Designing a minibinder against NADH-quinone oxidoreductase subunit D

Our target is NADH-quinone oxidoreductase subunit D, or possibly one domain of it: MAIKTESFILNIGPQHPSTHGVFRLRLILDGEVITDLEPVFGYLHRGIEKLAEGRTYLQDIPFTDRLDYLGSMTNNHAYVMAVEKLAGITVPERAEYIRVILDELQRIASHLAGLGFFLNDLGALQTPLLYMFREREKIVELFDMCSGQRLNYNYYRFGGFVQDLPEEFLPALKKLLDTLPGFIDEYEQLISTNEIVLIRTKGVGVLKRELAINSSAAGPVLRASGVNWDIRRNDPYSIYDRFEFDIPTAQNGDTYDRYMVRIREMRQSVRILRQAVKDLPEGEIMGKAPKLLKPPAGEVYSRIEGPKGELGFYLVSDGTDKPYRWRVRPPCLLNLSALKDMVVGWKVADLMAIFGSIDIVMGEVDR

We start from this 67-residue minibinder: MTIEEIVEELHRELAEVRPEARRAMARNPERFEAGKKALVRFYERHVDRDEAIAVLEAEVAKLKAQR

Backbone model:
């Protein structure tokens, strides 16, 4: 029997409170097997980049919150670094340490959220989901101490921060660092000893090393396929070269490996945090920056290793107080393009597990 | 009821409702048992006892409603 090619749209909506908007995929099927996949347009452009060109560099900081609410601190950091580079602004050492502390806390929080939803209906694992979010909430509380906001943080400034860490921040962070490693270990055990999880994830949605590179996969997705690339090591920014940590990789490039890399990354973030807290210098948290920022005419591309992969900003200054060009390179778009290579040849039933393993956030569509 | 007893009931109900749970149990009974023990350990170490019981009993009830 010849099975006709069928097209349908799969809606992937927010079962996740931190996502905004509906993500749609056009699937081409031969029976139940996926033969092609393409994202449906309407979720790739948000207008934020055009709006940012009509505002000052400072007014644009809040737009970076809206790109990925699960990674707002790292989005802020990537943007302010780009402007600091363009304008020649120096960041004090204490502020660089605080930036790494916030980056690595954000990495843990993002990974907890992304991991928290993947185990639905797999061997009584839906209930531990609540506790992934309770651990994440401890990090959100730390961010709230700094900015007074639980989401859309407004703490970063060019040259540093609006204010130093409050007195309660470091004691609360130390408490978290004392308990979180044990939680991560027990969560890993829930995954690695669960045969239902193993059946659904091992060997499923394989992205081989060569295809990962050729598809420009980024972050944990790239590293799970065996590529030892992380901007914190291979093109370090801020003070990451001062810390001892490993870059987790895997070799099979399957759904299981993509989740396990994120678990291991949380452990490495704890290592970095302990060192950063121990070595946090006294001093200023704000460098010298002009009251009205008019970067010299020029251009910059600046990037960081976000929780989901490379996050970059391309800026062009015409010498005025507004960027002539303001462009974001989020990791989700590139990992979305690799999704097709992971799912072709697999069944529709496998798609949600594979999709969850690439950790895409569609962000701002309904704003 | 103990956390262990509720987790046993949870997995019995899961096997009734989810074909993949039945396949996992048949495919690797030892790992299926290890998964139960890991869940018990997680709740005993990281969750208040009364809350753990309430959450686990609610999940059992949800699975029974799917029959």
């Amino acid at each position: 029997m010849a099975i006709k090619t069928e097209s349908f749209i799969l809606n992937i909506g927010p079962q996740h409170p931190s996502t905004h908007g509906v993500f749609r995929l056009r699937l081409i099927l031969d029976g139940e097997v996926i033969t092609d996949l393409e994202p449906v347009f309407g979720y790739l452009h948000r207008g934020i980049e055009k709006l940012a060109e009509g505002r000052t560099y400072l007014q644009d900081i809040p737009f970076t919150d809206r790109l990925d609410y699960l990674g707002s601190m790292t989005n802020n950091h990537a943007y302010v670094m780009a402007v600091e580079k363009l304008a020649g602004i120096t960041v004090p050492e204490r502020a660089e340490y605080i930036r790494v502390i916030l980056d690595e806390l954000q990495r843990i929080a993002s990974h907890l959220a992304g991991l928290g939803f993947f185990l639905n209906d797999l061997g009584a694992l839906q209930t531990p989901l609540l506790y992934m979010f309770r651990e994440r909430e401890k990090i959100v509380e730390l961010f709230d101490m700094c900015s007074g906001q639980r989401l859309n943080y407004n703490y970063y400034r060019f040259g540093g921060f609006v204010q130093d860490l409050p007195e309660e921040f470091l004691p609360a962070l130390k408490k978290l660092l004392d308990t979180l490693p044990g939680f991560i270990d027990e969560y890993e055990q829930l995954i690695s000893t669960n045969e239902i999880v193993l059946i659904r994830t091992k060997g499923v949605g394989v992205l081989k090393r060569e295809l990962a590179i050729n598809s420009s996969a980024a972050g944990p997705v790239l590293r799970a396929s065996g590529v030892n690339w992380d901007i914190r090591r291979n093109d370090p920014y801020s003070i990451y070269d001062r810390f001892e940590f490993d870059i987790p990789t895997a070799q099979n490039g399957d759904t299981y490996d993509r989740y396990m890399v994120r678990i291991r990354e949380m452990r490495q973030s704890v290592r970095i945090l302990r060192q950063a807290v121990k070595d946090l210098p006294e001093g200023e948290i704000m460098g010298k920056a002009p009251k009205l920022l008019k970067p010299p005419a020029g251009e910059v591309y600046s990037r960081i290793e976000g929780p989901k992969g490379e996050l970059g900003f391309y800026l062009v200054s015409d010498g005025t107080d507004k960027p002539y060009r303001w462009r974001v390179r989020p990791p989700c778009l590139l990992n979305l393009s690799a999704l097709k290579d992971m799912v072709v040849g697999w069944k529709v039933a496998d798609l949600m597990a594979i999709f969850g393993s690439i950790d895409i956030v569609m962000g701002e569509v309904d704003r | 009821m103990t956390i262990e007893e509720i987790v046993e009931e949870l997995h019995r109900e899961l096997a009734e409702v989810r074909p993949e749970a039945r396949r996992a149990m048949a495919r690797n009974p030892e790992r299926f048992e290890a998964g139960k023990k890991a869940l018990v350990r997680f709740y005993e170490r990281h969750v208040d006892r009364d809350e753990a019981i309430a959450v686990l009993e609610a999940e059992v009830a949800k699975l029974k409603a799917q029959r």

The site spans two mostly helical stretches of the target, Gly123 to Arg134 and Gly182 to Arg200, so any residue numbered above 67 is the target's. Every structure and outcome here is computed rather than measured. Each candidate adds substitutions to the incumbent, our best binder so far.

1. We begin with H11F, F32W and A34L. His11 has no stable target contact, while in helix 3, Phe32 grazes Ile196 and Ala34 grazes Thr193. This candidate is predicted to be a better binder than the start, and becomes the incumbent. Neither new aromatic makes steady contact, but Leu34 packs against Thr193, Ala38 settles on Gln189 and Leu190, and Glu59 hydrogen-bonds to the Gln126 backbone. Closer packing may explain the gain, though we cannot credit one substitution.

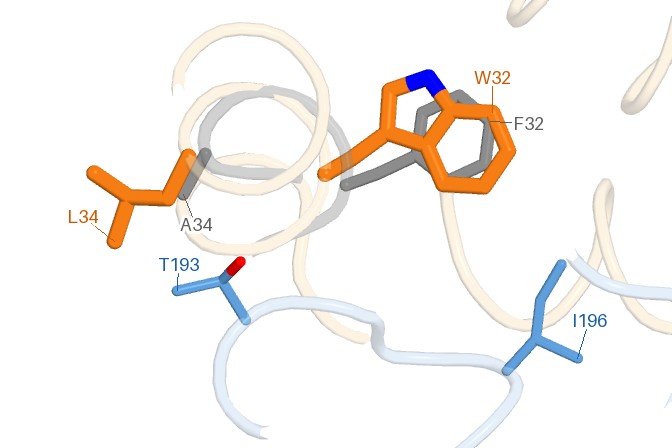
A34L and F32W beside Thr193 and Ile196, with old side chains gray, new ones orange and target residues blue. Dashes in these pictures mark polar contacts in a single prediction; the text counts only contacts that most of the models share.

2. Next come N28M, V47L and E59K. The loop residues Asn28 and Val47 rest on Glu195 and Tyr131, respectively, and Glu59 in helix 4 hydrogen-bonds to Gln126 and Thr127. The predicted change in binding is a large decrease, with no reliable pose. Lysine cannot accept hydrogen bonds as glutamate does, which may contribute.

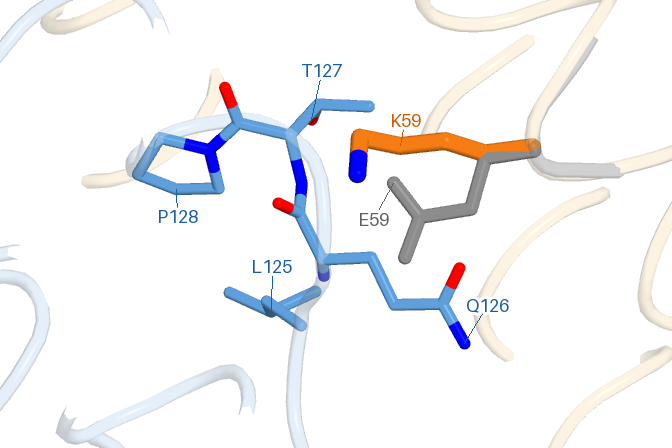
E59K laid onto the incumbent's pose, near Gln126 and Thr127.

3. Now take R49E and E57R, at helix 4 positions without steady target contact. Together they give an improved predicted affinity, and this candidate becomes the incumbent. The new side chains also stay clear of the target, so contacts do not explain the gain.

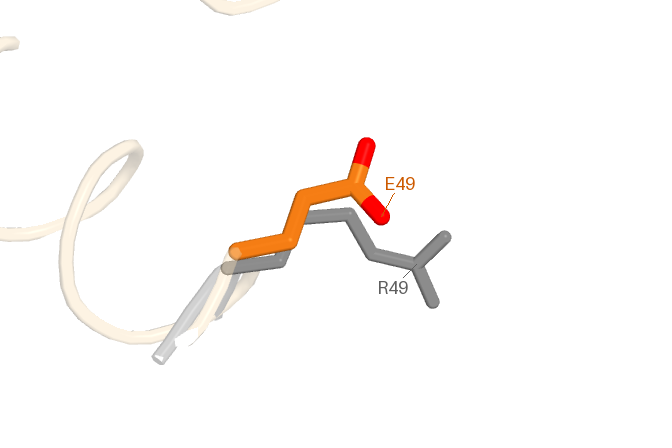
R49E, with no target residue close enough to draw.

4. Here we have E20R, F42H and L56M. Glu20 in helix 2 forms a salt bridge with Arg200, and Leu56 brushes Thr127. Phe42 in helix 3 nestles among Pro128, Tyr131, Phe183, Glu186 and Leu190. What this does to predicted binding is reduce it sharply, leaving no dependable pose, so the incumbent stays. Arginine may repel Arg200, and polar histidine probably suits that largely hydrophobic pocket poorly.

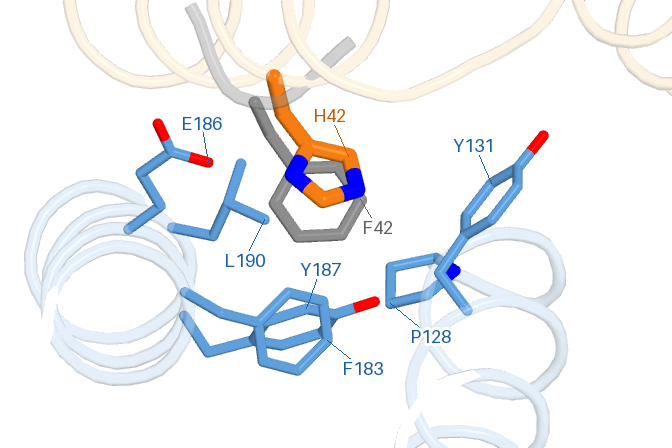
F42H among Pro128, Tyr131, Phe183, Glu186 and Leu190.

5. Consider E20H, A24E and V55S. Glu20 pairs with Arg200, Ala24 in helix 2 lies against Glu195 and Ile196, and Val55 in helix 4 covers Thr127 and Leu130. The predicted consequence is greatly weakened binding, and no convincing pose emerges. Plausibly, the lost salt bridge, a new acid beside Glu195 and reduced hydrophobic cover all cost something.

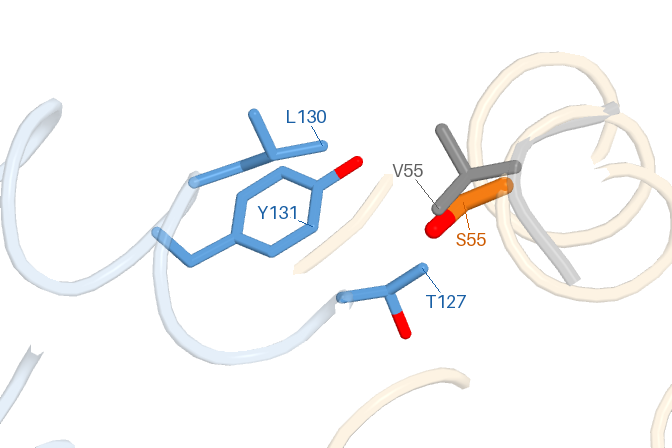
V55S laid onto the incumbent's pose, beside Thr127, Leu130 and Tyr131.

6. We turn to R27D, G35N and V55F. Arg27 in helix 2 pairs with Glu195 and touches Ile199, Gly35 in helix 3 skims Thr193, and Val55 meets Thr127 and Leu130. Predicted binding deteriorates badly. Asn35 gains hydrogen bonds to Thr193 and the Leu190 backbone, but Asp27 loses contact and Phe55 keeps only Thr127. Glu51 gains a salt bridge to Arg134, while Glu20 loses its own, and Ala21 and Ala24 leave Ile196. The new bonds apparently cannot repay the disturbance to helix 2.

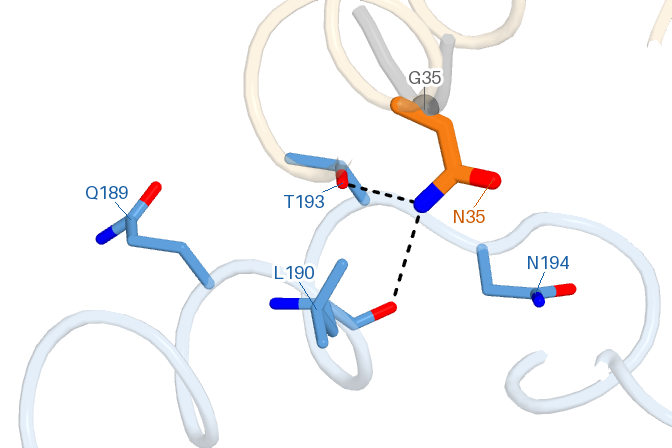
G35N near Leu190, Thr193 and Asn194.

7. This candidate carries R18N, A24L and H46F. Arg18, in a loop, hydrogen-bonds to the Gly123 backbone, and Ala24 touches Glu195 and Ile196. His46 in helix 3 packs against Phe183 and Glu186, its backbone bonding to Arg134. We get a far worse predicted binder than the incumbent, without a trustworthy pose. Asparagine may be too short to reach Gly123, and leucine too bulky for alanine's place.

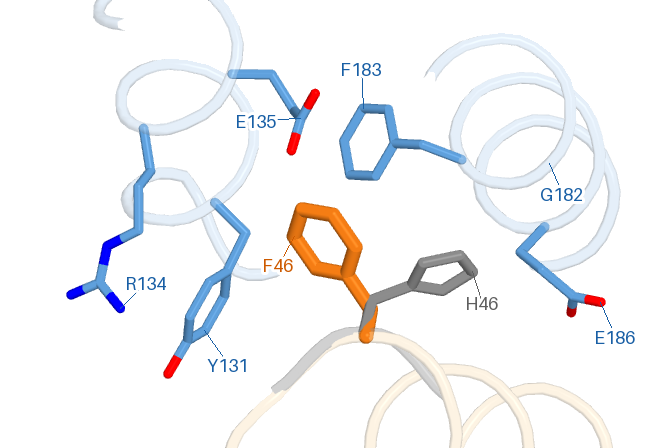
H46F near Arg134, Phe183 and Glu186.

8. Now R18N and H46F come with G35E. Arg18 reaches Gly123, His46 meets Arg134, Phe183 and Glu186, and Gly35 lies just by Thr193. The computed change is a steep decrease in binding, with the placement uncertain. So A24L is not needed for a loss, and suspicion falls on the shared pair, although Glu35 could do its own harm.

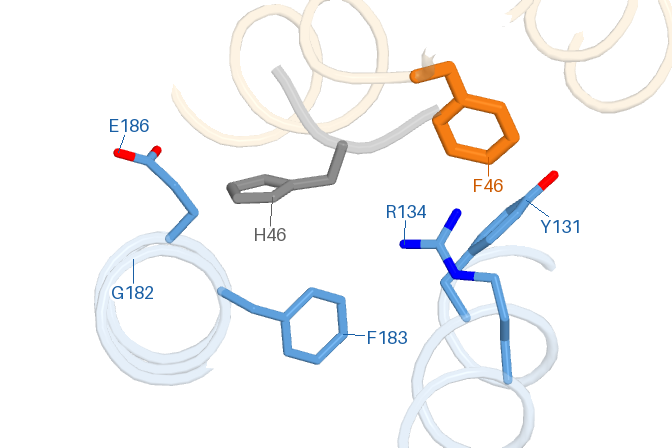
H46F laid onto the incumbent's pose, near Arg134, Phe183 and Glu186.

9. Next are R27H, A38W and V47Q. Arg27 pairs with Glu195, Ala38 in helix 3 sits against Gln189 and Leu190, and Val47 leans on Tyr131. Predicted affinity is severely compromised, and no pose is credible. Tryptophan probably overfills alanine's space, while histidine lacks arginine's reach and dependable charge.

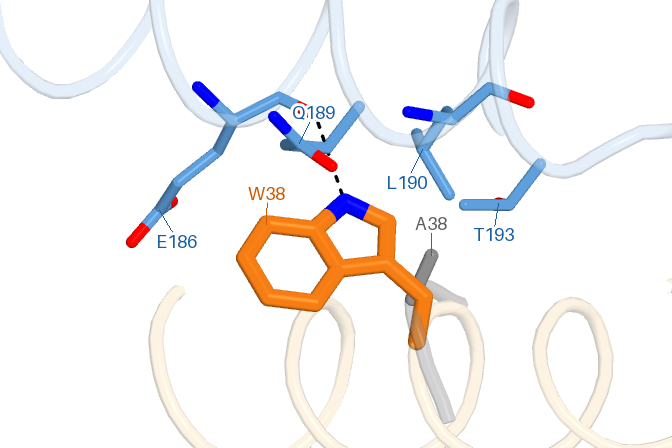
A38W beside Gln189, Leu190 and Thr193.

10. Take L10E and R41N. Leu10 in helix 1 brushes Leu125, and Arg41 in helix 3 forms a salt bridge with Glu186. The effect on modelled binding is to reduce it greatly. Glu10 still brushes Leu125, but Asn41 only grazes Glu186. Ala21 and Ala24 leave Ile196, and Arg134 trades its bond to His46 for a salt bridge with Glu51. Losing Arg41's charge may matter, as may a new charge unsettling the binder's helical packing.

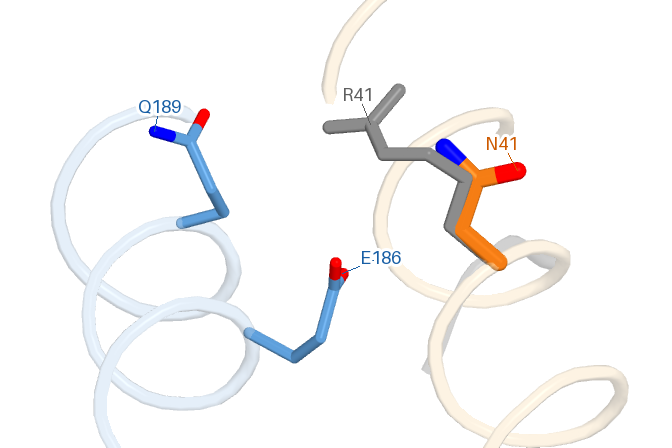
R41N near Glu186 and Gln189.

11. Here are R31Y, E51D and K62M. Arg31 in helix 3 pairs with Glu195 and packs on Thr193 and Leu198. In helix 4, Glu51 hydrogen-bonds to Tyr131 and Lys62 skims Gln126. The expected consequence is much weaker binding. Tyr31 keeps Thr193 and Leu198 but loses Glu195, the shorter Asp51 scarcely reaches Tyr131, and Met62 still skims Gln126. Glu20's salt bridge also goes. New contacts with Gly182 and Leu125 seemingly cannot replace these polar links.

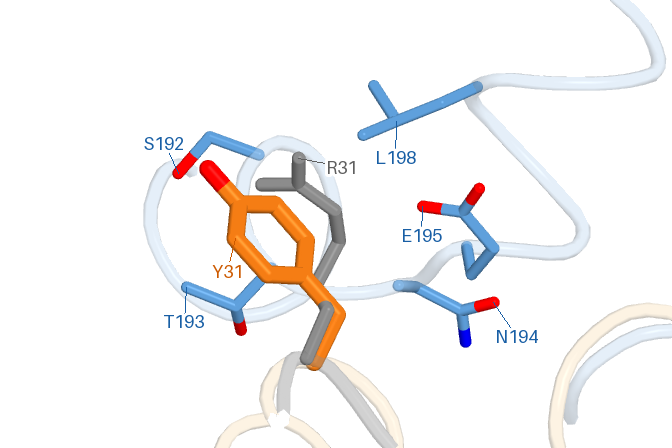
R31Y near Thr193, Glu195 and Leu198.

12. We move to F11L, G35V and F42Y. Phe11 in helix 1 now grazes Leu125, Gly35 grazes Thr193, and Phe42 fills the pocket by Phe183 and Leu190. Binding is predicted to deteriorate sharply, with no reliable pose. Tyrosine, like histidine, brings polarity into that pocket, and valine may crowd Thr193.

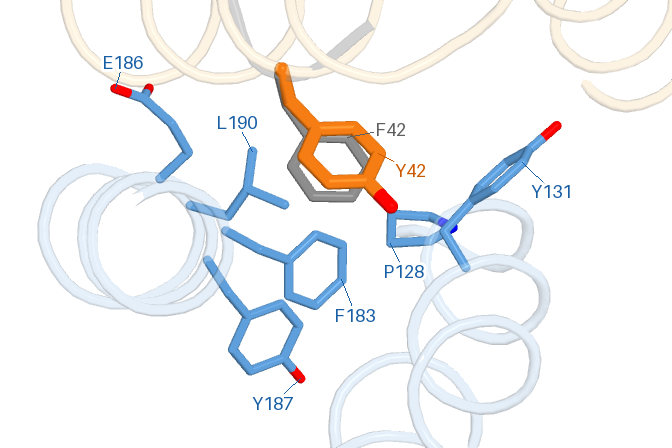
F42Y laid onto the incumbent's pose, among Pro128, Tyr131, Phe183 and Leu190.

13. Consider R18N, L39G and R45V. Arg18 bonds to Gly123, while in helix 3, Leu39 touches Leu125 and Leu190, and Arg45 pairs with Glu186. This is a much poorer predicted binder, with no settled placement. Glycine removes hydrophobic packing and may loosen the helix, and valine cannot form a salt bridge. R18N recurs in losses, but never alone.

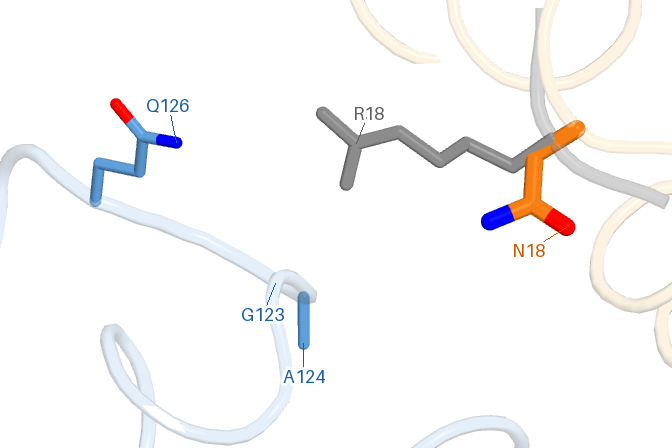
R18N laid onto the incumbent's pose, near Gly123, Ala124 and Gln126.

14. Now come A21L, G35A and L56Y. Ala21 in helix 2 rests on Ile196, while Gly35 and Leu56 lightly touch Thr193 and Thr127, respectively. Computed binding shows a large decrease, and the pose is uncertain. Each substitution adds bulk, so crowding is a reasonable guess.

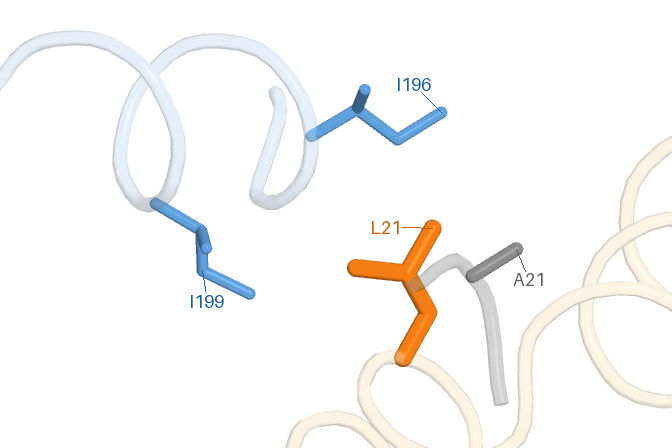
A21L beside Ile196 and Ile199.

15. Next we have W32D and K62R. In the incumbent, Trp32 now packs against Ile196, and Lys62 only brushes Gln126. Predicted affinity is heavily compromised, with no convincing pose. Since K62R is conservative, the likelier cause is replacing a large hydrophobic ring with a charge.

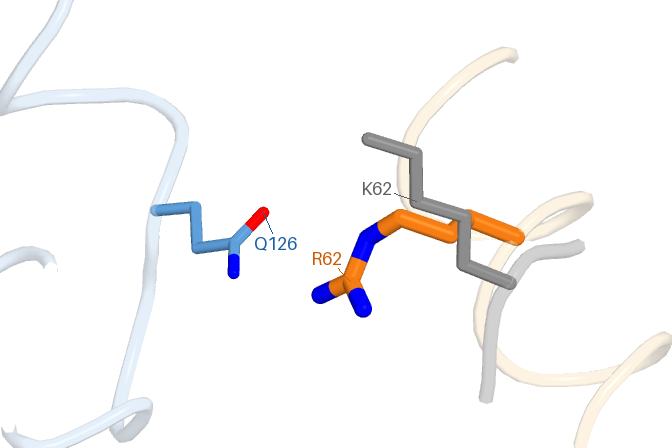
K62R near Gln126.

16. This candidate combines R27F, N28D and Y43F. Arg27 and Asn28 both meet Glu195, and Tyr43 in helix 3 rests on Tyr131 and hydrogen-bonds to Thr127. What it does to predicted binding is reduce it drastically, and no dependable pose remains. Glu195 would lose a positive partner and gain an acidic neighbor, and Phe43 lacks the hydroxyl for Thr127.

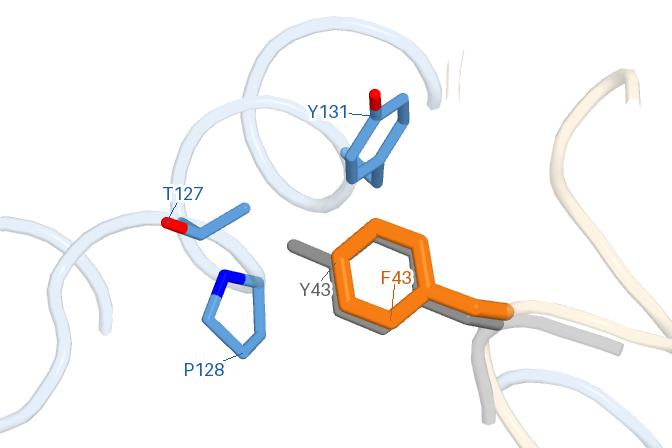
Y43F near Thr127, Pro128 and Tyr131.

Our best design is candidate 3, carrying H11F, F32W, A34L, R49E and E57R. It has a confidently modelled interface and is predicted to bind far better than the start: MTIEEIVEELFRELAEVRPEARRAMARNPERWELGKKALVRFYERHVDEDEAIAVLRAEVAKLKAQR

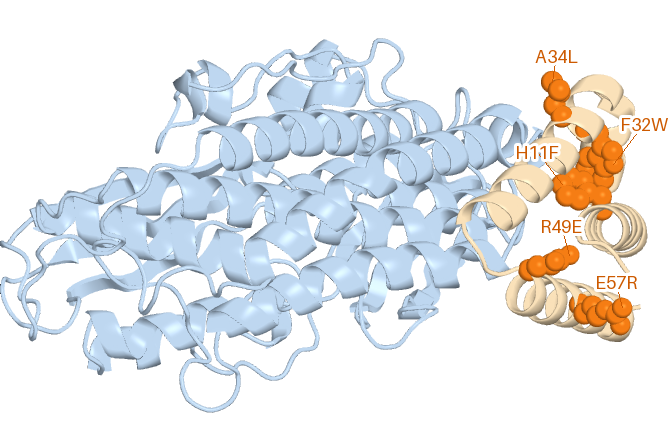
The final complex, with the target pale blue, the binder pale orange and side chains that differ from the start as orange spheres.

So what does this target want? Substitutions always come in groups here, so each preference is an inference. The predictions favor a hydrophobic center: Phe42 in the pocket by Phe183 and Leu190, supported by Leu39, with Val47 on Tyr131, Val55 on Leu130, Leu34 on Thr193 and Trp32 on Ile196. They favor small residues at binder positions 21, 24, 35 and 38, where the surfaces come close.

Around that center, they favor complementary charges: Arg27 and Arg31 for Glu195, Arg41 and Arg45 for Glu186, and Glu20 for Arg200. They also favor keeping His46 and the hydrogen bonds from Arg18, Tyr43, Glu51 and Glu59. What they disfavor is polarity in the pocket, bulk at the tight positions, and shortening or neutralizing the side chains that reach the target's polar groups.